Student: The target is ribosome-associated translation inhibitor RaiA from Gemmatimonadota: MRTTISVRHCEVSEALRERAVAVTARLAQLSPHALGATVVYDMSPTAHTAEIRLHARGRRMLVGMGKGVDHRSALDRAEAKLRGQLVKAGHARQQARRSPAARRPSRTT

The starting nanobody, numbered sequentially, is: QVQLQESGGGLVQAGGSLRLSCAASGNTSGIGAMGWYRQAPGKEREFVAGITRSGSADYADSVKGRFTISRDNAKNTVYLQMNSLKPEDTAVYYCAVYVLSYGRDTDVTQYWGQGTQVTVSS

Modelled complex:
Amino acid sequence: MRTTISVRHCEVSEALRERAVAVTARLAQLSPHALGATVVYDMSPTAHTAEIRLHARGRRMLVGMGKGVDHRSALDRAEAKLRGQLVKAGHARQQARRSPAARRPSRTT
Amino acid sequence: QVQLQESGGGLVQAGGSLRLSCAASGNTSGIGAMGWYRQAPGKEREFVAGITRSGSADYADSVKGRFTISRDNAKNTVYLQMNSLKPEDTAVYYCAVYVLSYGRDTDVTQYWGQGTQVTVSS
Repeated sequence: MRTTISVRHCEVSEALRERAVAVTARLAQLSPHALGATVVYDMSPTAHTAEIRLHARGRRMLVGMGKGVDHRSALDRAEAKLRGQLVKAGHARQQARRSPAARRPSRTT
Repeated sequence: QVQLQESGGGLVQAGGSLRLSCAASGNTSGIGAMGWYRQAPGKEREFVAGITRSGSADYADSVKGRFTISRDNAKNTVYLQMNSLKPEDTAVYYCAVYVLSYGRDTDVTQYWGQGTQVTVSS
């Protein structure tokens, strides 16, 4: 799976880039046939923001947006929202009962 | 491109220990997180342990307290110390490495090892 991390109108640490890798890897474990992910760290006038886009074969792109007092919390909220969408969309994965605690770097095939 | 060489697998009795190693070679300048996954026959691959370049480690609940991940950044090598092994730990263990390429955006490429068999007899 290919992952791209974009940073707009802010600066983020290497640790935040590494966390984005970990988050997208966990989400890919829940999405069979994941092809790629994009993480965008940004700022709104009132909050730090993070957006995760996840593309899988045969599915529409799923998007989770999070806001927070810092980029770490924004990313974690984006992950939670996208995880909820994956559960709703992924009936085949729920039937199969695979990898329920995928919060680390992972590979999907 | 990055090549991964895994070692340290084998047959061990329940309660025993093994230490896995995975060395990365090639264009290693952007290596970020490294980790271990496993796949038992007829099951999906599952996360076992991961470690960031700064040394922050994370574990699957099923291995916490028994497995320890570590890395040597100078050698681009990740280790998995597996203690108190159980028959349910039997699987092919895969090394995974994430390489970050910096530019306008940060691109991340995932690399996998070929796997090493771990068999725990009861």

Tutor: Every structure and outcome here is computed, and none has been confirmed by experiment.

Student: What does D105->N do in the binder's CDR3?

Tutor: It gives a predicted loss. D105 lies against T4 and S6 on a target strand and hydrogen-bonds to S6, whereas the mutant has no reliable pose. Asparagine is nearly the same size, so the negative charge may matter.

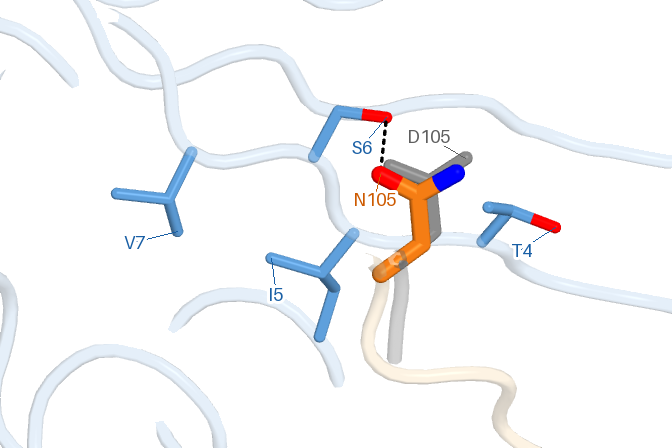
D105->N near target T4, I5 and S6, with the old side chain gray, the new one orange and target residues blue. Dashes in these pictures mark polar contacts in a single prediction; only those that persist from model to model count as bonds in the text.

Student: And S56->E, in CDR2?

Tutor: The prediction is essentially unchanged. Serine has no consistent partner, while glutamate forms a salt bridge with target R19 as the pose shifts. That brings no net benefit, so we keep the starting design.

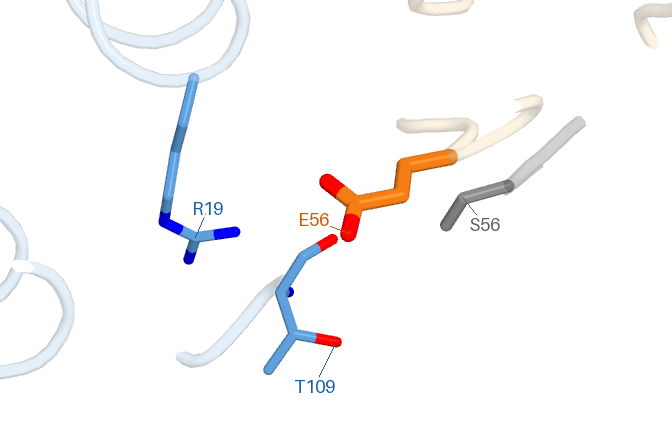
S56->E with target R19 and T109.

Student: What about T106->I in CDR3?

Tutor: That is a predicted loss. T106 pairs its backbone with target I5, rests against I5 and R17, and hydrogen-bonds to R17. The mutant cannot be placed with confidence, perhaps because isoleucine lacks threonine's hydroxyl.

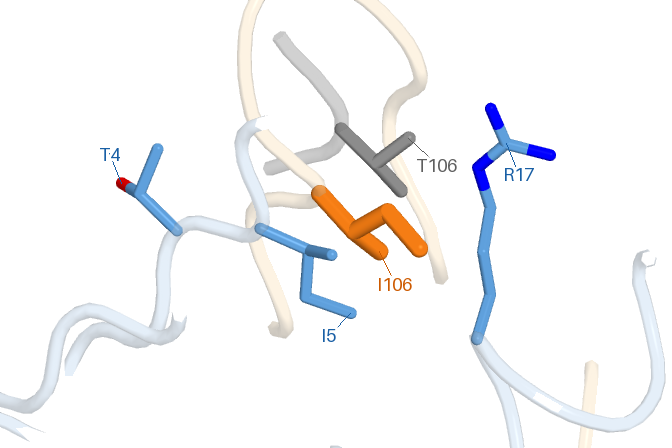
T106->I laid onto the earlier pose, with target T4, I5 and R17.

Student: Suppose we combine Y98->M, T106->P and Q110->V, all in CDR3.

Tutor: A predicted loss follows, with an uncertain pose. Originally Y98 sits against target V21 and Q110 only grazes M1. Proline at 106 has no backbone NH for strand pairing, which makes it a suspect, but the three effects cannot be separated.

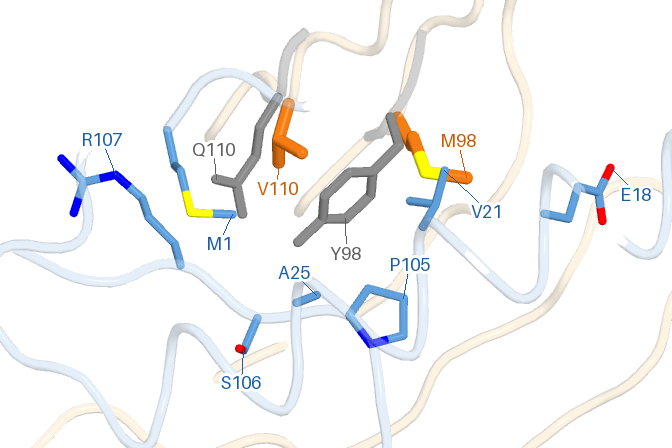
Y98->M and Q110->V laid onto the earlier pose, with target M1, E18, V21 and A25.

Student: How does T106->V fare?

Tutor: It shows a predicted loss and no dependable pose. Valine has almost the shape of threonine, with a methyl replacing the hydroxyl. This suggests that the hydrogen bond to target R17 matters beyond simply filling the space.

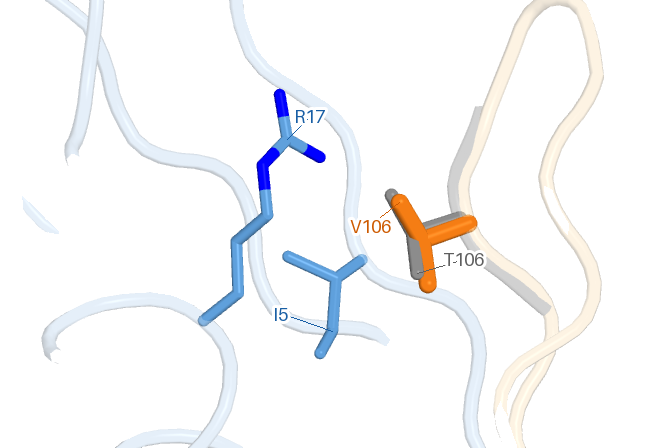
T106->V with target I5 and R17.

Student: What about D58->W in CDR2, with Y98->L and Y102->K in CDR3?

Tutor: Together they produce a predicted loss. D58 has no regular contact to give up, but the tyrosines lie against target V21 and R17, and lysine would put a positive charge near that arginine. With no trustworthy pose, the cause stays open.

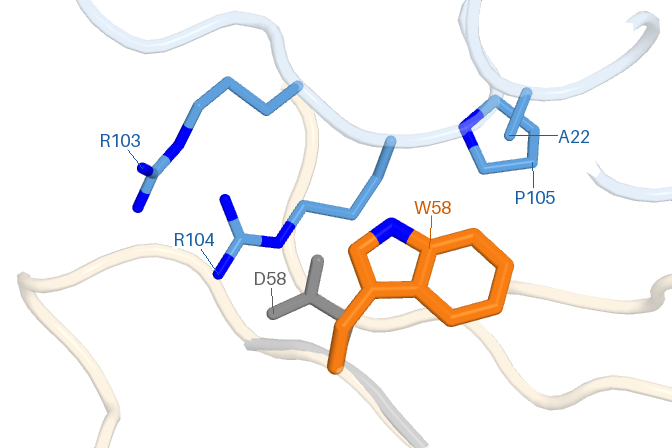
D58->W laid onto the earlier pose, with target A22, R103, R104 and P105.

Student: What happens with R53->W in CDR2?

Tutor: There is a large predicted gain, making this the best design so far. The arginine's salt bridge with target E14 disappears, and tryptophan only brushes E18. However, the pose shifts and binder S54 now hydrogen-bonds to E18, so the benefit may come from how the loop settles against the target helix.

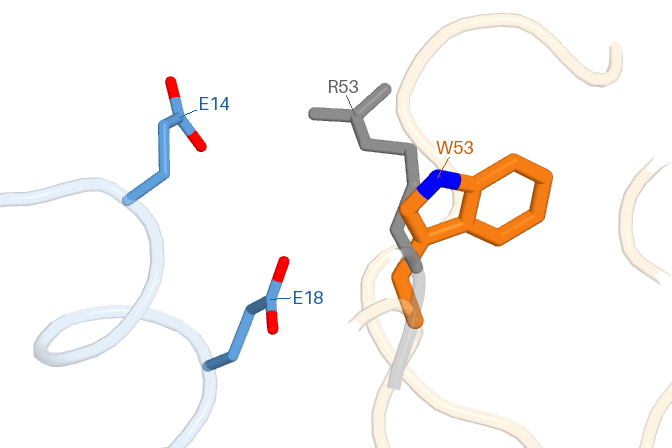
R53->W with target E14 and E18.

Student: From there, what about A33->Y in CDR1, with W53->R and S56->E?

Tutor: The combination brings a predicted gain and becomes the best design so far. Where alanine hardly reaches target V21, Y33 covers V21 and A22, a nonpolar patch suited to a ring. The restored R53 makes a backbone hydrogen bond to target E18, while E56 forms salt bridges with R19 and R72. In the shifted pose, binder D58 also pairs with R19, and S54 loses its bonds to E18. No single substitution can take the credit.

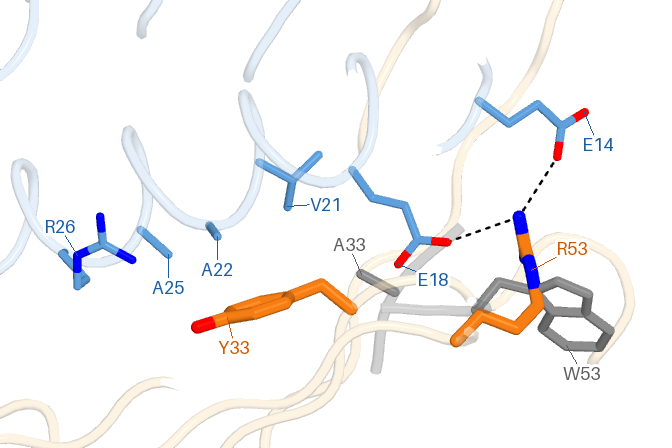
A33->Y and W53->R with target E14, E18, V21 and A22.

Student: What does T106->W do to that design?

Tutor: It causes a large predicted loss. Backbone pairing with target I5 and packing on I5 and R17 survive, but the hydrogen bond to R17 goes. Binder Y102 also leaves R17, so the bulky ring may be disturbing its neighbours.

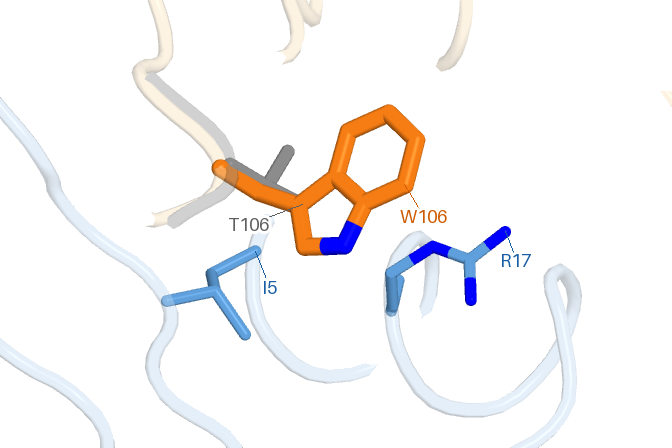
T106->W with target I5 and R17.

Student: And E56->W?

Tutor: The prediction stays about level. Salt bridges with target R19 and R72 give way to packing on R19 and A22. Binder D58 trades its bridge to R19 for contact with R26, and R53 loses its bond to E18. Packing seems to offset the lost polar contacts, and E56 stays.

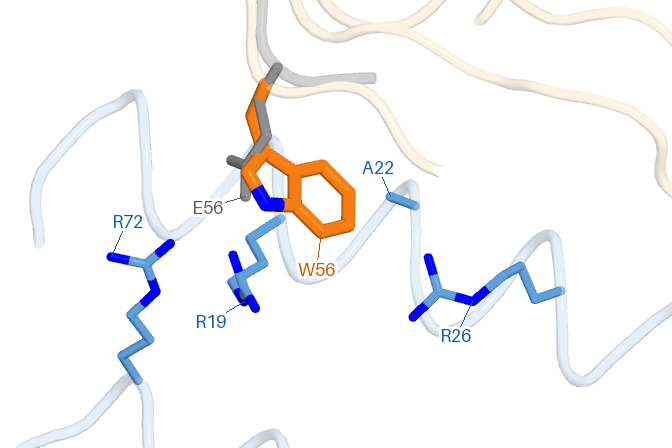
E56->W with target R19, A22, R26 and R72.

Student: What if CDR3 takes Y102->R, V108->D and Y111->R?

Tutor: The result is a large predicted loss, without a credible pose. Y111 has no stable contact, but Y102 rests on target R17, and V108 pairs its backbone with T3 while touching T3 and V21. Setting arginine beside arginine or burying an aspartate could each be costly, though neither is tested alone.

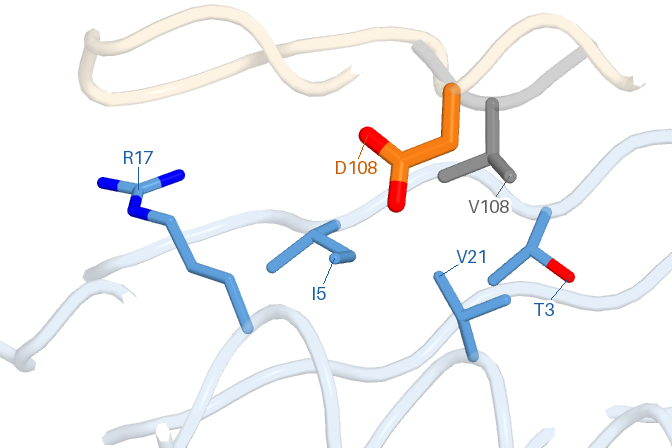
V108->D with target T3, I5, R17 and V21.

Student: How about R53->Y?

Tutor: It makes no real predicted difference. Tyrosine keeps the backbone hydrogen bond to target E18, although binder D58 loses its bridge to R19. Position 53 apparently needs no positive charge, but R53 remains in the best design so far.

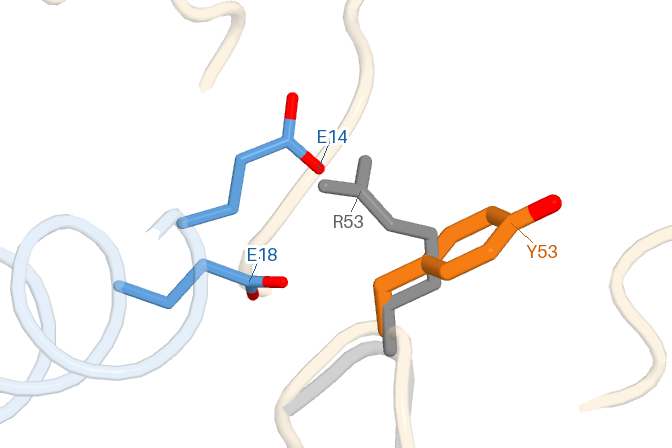
R53->Y with target E14 and E18.

Student: And G32->L in CDR1, together with R53->G and D105->F?

Tutor: That mutant suffers a large predicted loss. L32 makes fuller contact with target E18 than glycine does, but G53 loses the hydrogen bond there. F105 only skims T4, giving up aspartate's bond to S6, and binder Y102 and T106 stop packing on R17. A loosened CDR3 is a plausible cause, though the blame cannot be assigned to one substitution.

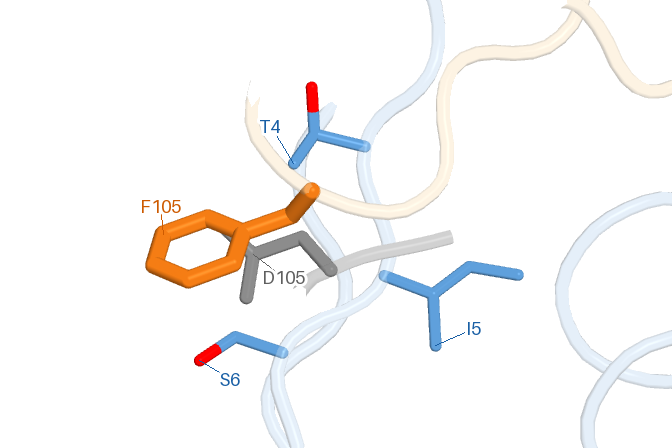
D105->F with target T4, I5 and S6.

Student: What does Y33->K do?

Tutor: A large predicted loss results. Lysine makes only glancing contact with target V21, A22 and A25, and a flexible, charged chain probably suits this nonpolar patch poorly. As the pose shifts, binder T52 leaves E18, framework Y37 leaves Q29, and framework F47 moves from R26 to Q29.

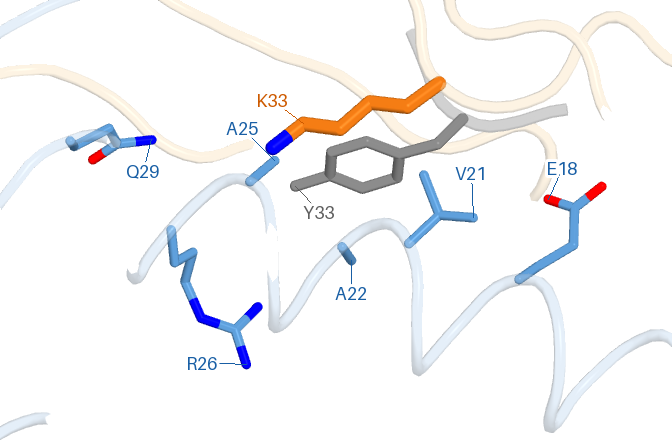
Y33->K with target V21, A22, A25, R26 and Q29.

Student: What about T106->I, this time in the best design so far?

Tutor: It comes out as a predicted loss. Isoleucine preserves the backbone pairing with target I5 and the packing on I5 and R17, but not the hydrogen bond to R17, which again points to the hydroxyl. Elsewhere, binder F47 gains contact with Q29, and D58 swaps its R19 bridge for packing on R26.

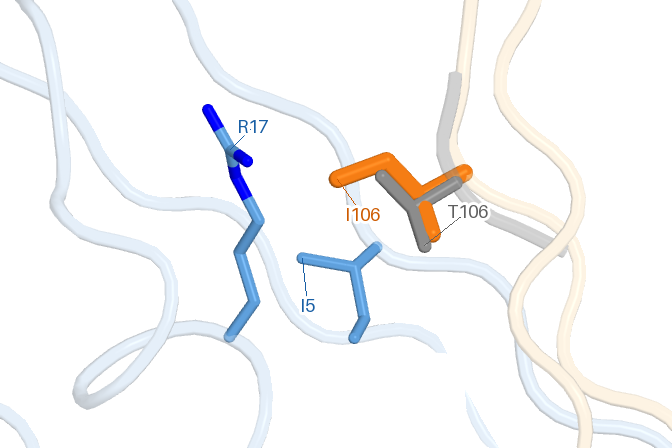
T106->I with target I5 and R17.

Student: And Y33->L?

Tutor: Leucine gives a predicted loss, milder than lysine's. It still packs on target V21 and A22, but the pose moves: binder F47 slides from R26 to Q29, T52 leaves E18, and D58 loses R19. Being nonpolar seems insufficient, and the broad ring may help seat the surrounding residues.

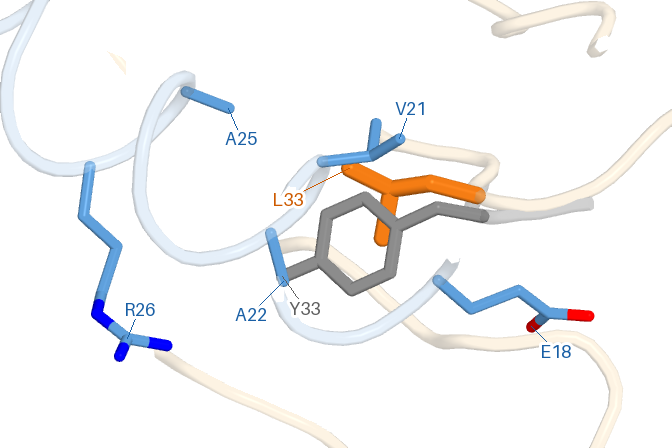
Y33->L with target E18, V21, A22, A25 and R26.

Student: What comes of G30->N in CDR1?

Tutor: It yields a predicted gain and is now the best design so far. Neither residue touches the target consistently, so direct contacts do not explain it. Binder Y33 extends to target A25 and D58 packs on R26, while R53 loses its backbone bond to E18. Replacing a flexible glycine may subtly reshape the loop.

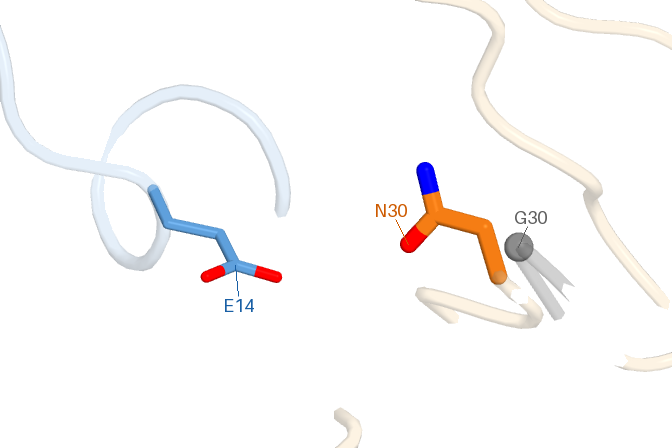
G30->N with target E14.

Student: What about S54->R in CDR2, with L100->H and V108->P in CDR3?

Tutor: They bring a large predicted loss and leave the pose unresolved. S54 only lightly touches target E18, but L100 and V108 both cover V21. Histidine is more polar than leucine, and proline could disrupt backbone pairing with T3, although these effects are not isolated.

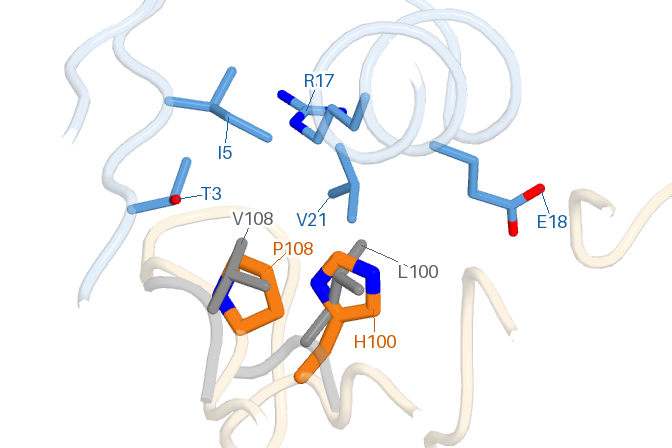
V108->P and L100->H laid onto the earlier pose, with target T3, I5, R17, E18 and V21.

Student: Which design is best overall?

Tutor: The one carrying G30->N, A33->Y and S56->E, with arginine back at 53. It has a confidently modelled interface and a large predicted gain over the start. Its sequence is: QVQLQESGGGLVQAGGSLRLSCAASGNTSNIGYMGWYRQAPGKEREFVAGITRSGEADYADSVKGRFTISRDNAKNTVYLQMNSLKPEDTAVYYCAVYVLSYGRDTDVTQYWGQGTQVTVSS

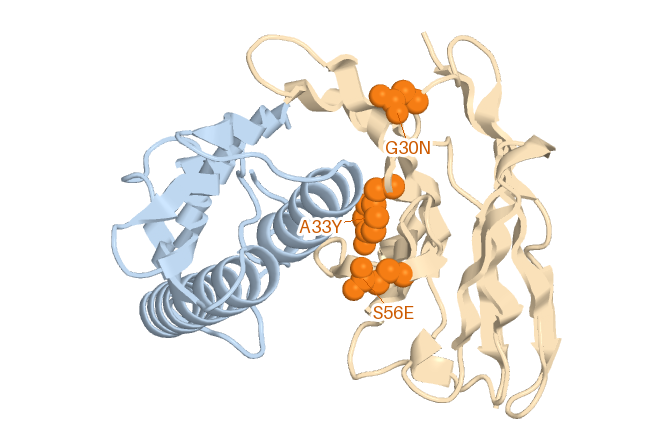
The final complex, with the target pale blue, the binder pale orange and side chains that differ from the start as orange spheres.

Student: So what does this target want from a binder?

Tutor: The predictions favor a CDR3 that pairs with the target strand, through the backbones of binder T106 and V108 at I5 and T3, with D105 and D107 hydrogen-bonding to S6 and T4. Threonine at 106 is the clearest preference, probably because it combines small size with a hydroxyl for target R17. Aspartate is preferred to asparagine at 105.

On the target helix, they favor tyrosine at binder 33 over V21, A22 and A25. Binder Y98, L100 and V108 also cover V21, and Y102 lies against E14 and R17, though these are changed only in combinations. Framework Y37, R45 and F47 meet target Q29.

CDR2 looks more tolerant. In the final model, binder R53, E56 and D58 form salt bridges with target E18, R19 and R72, and R26 respectively, yet tyrosine at 53 or tryptophan at 56 does about as well when tried. Asparagine at 30 seems to help indirectly.

The predictions argue against losing the hydroxyl at 106 or the ring at 33 and, more tentatively, against prolines in the paired strand or charged side chains facing target V21.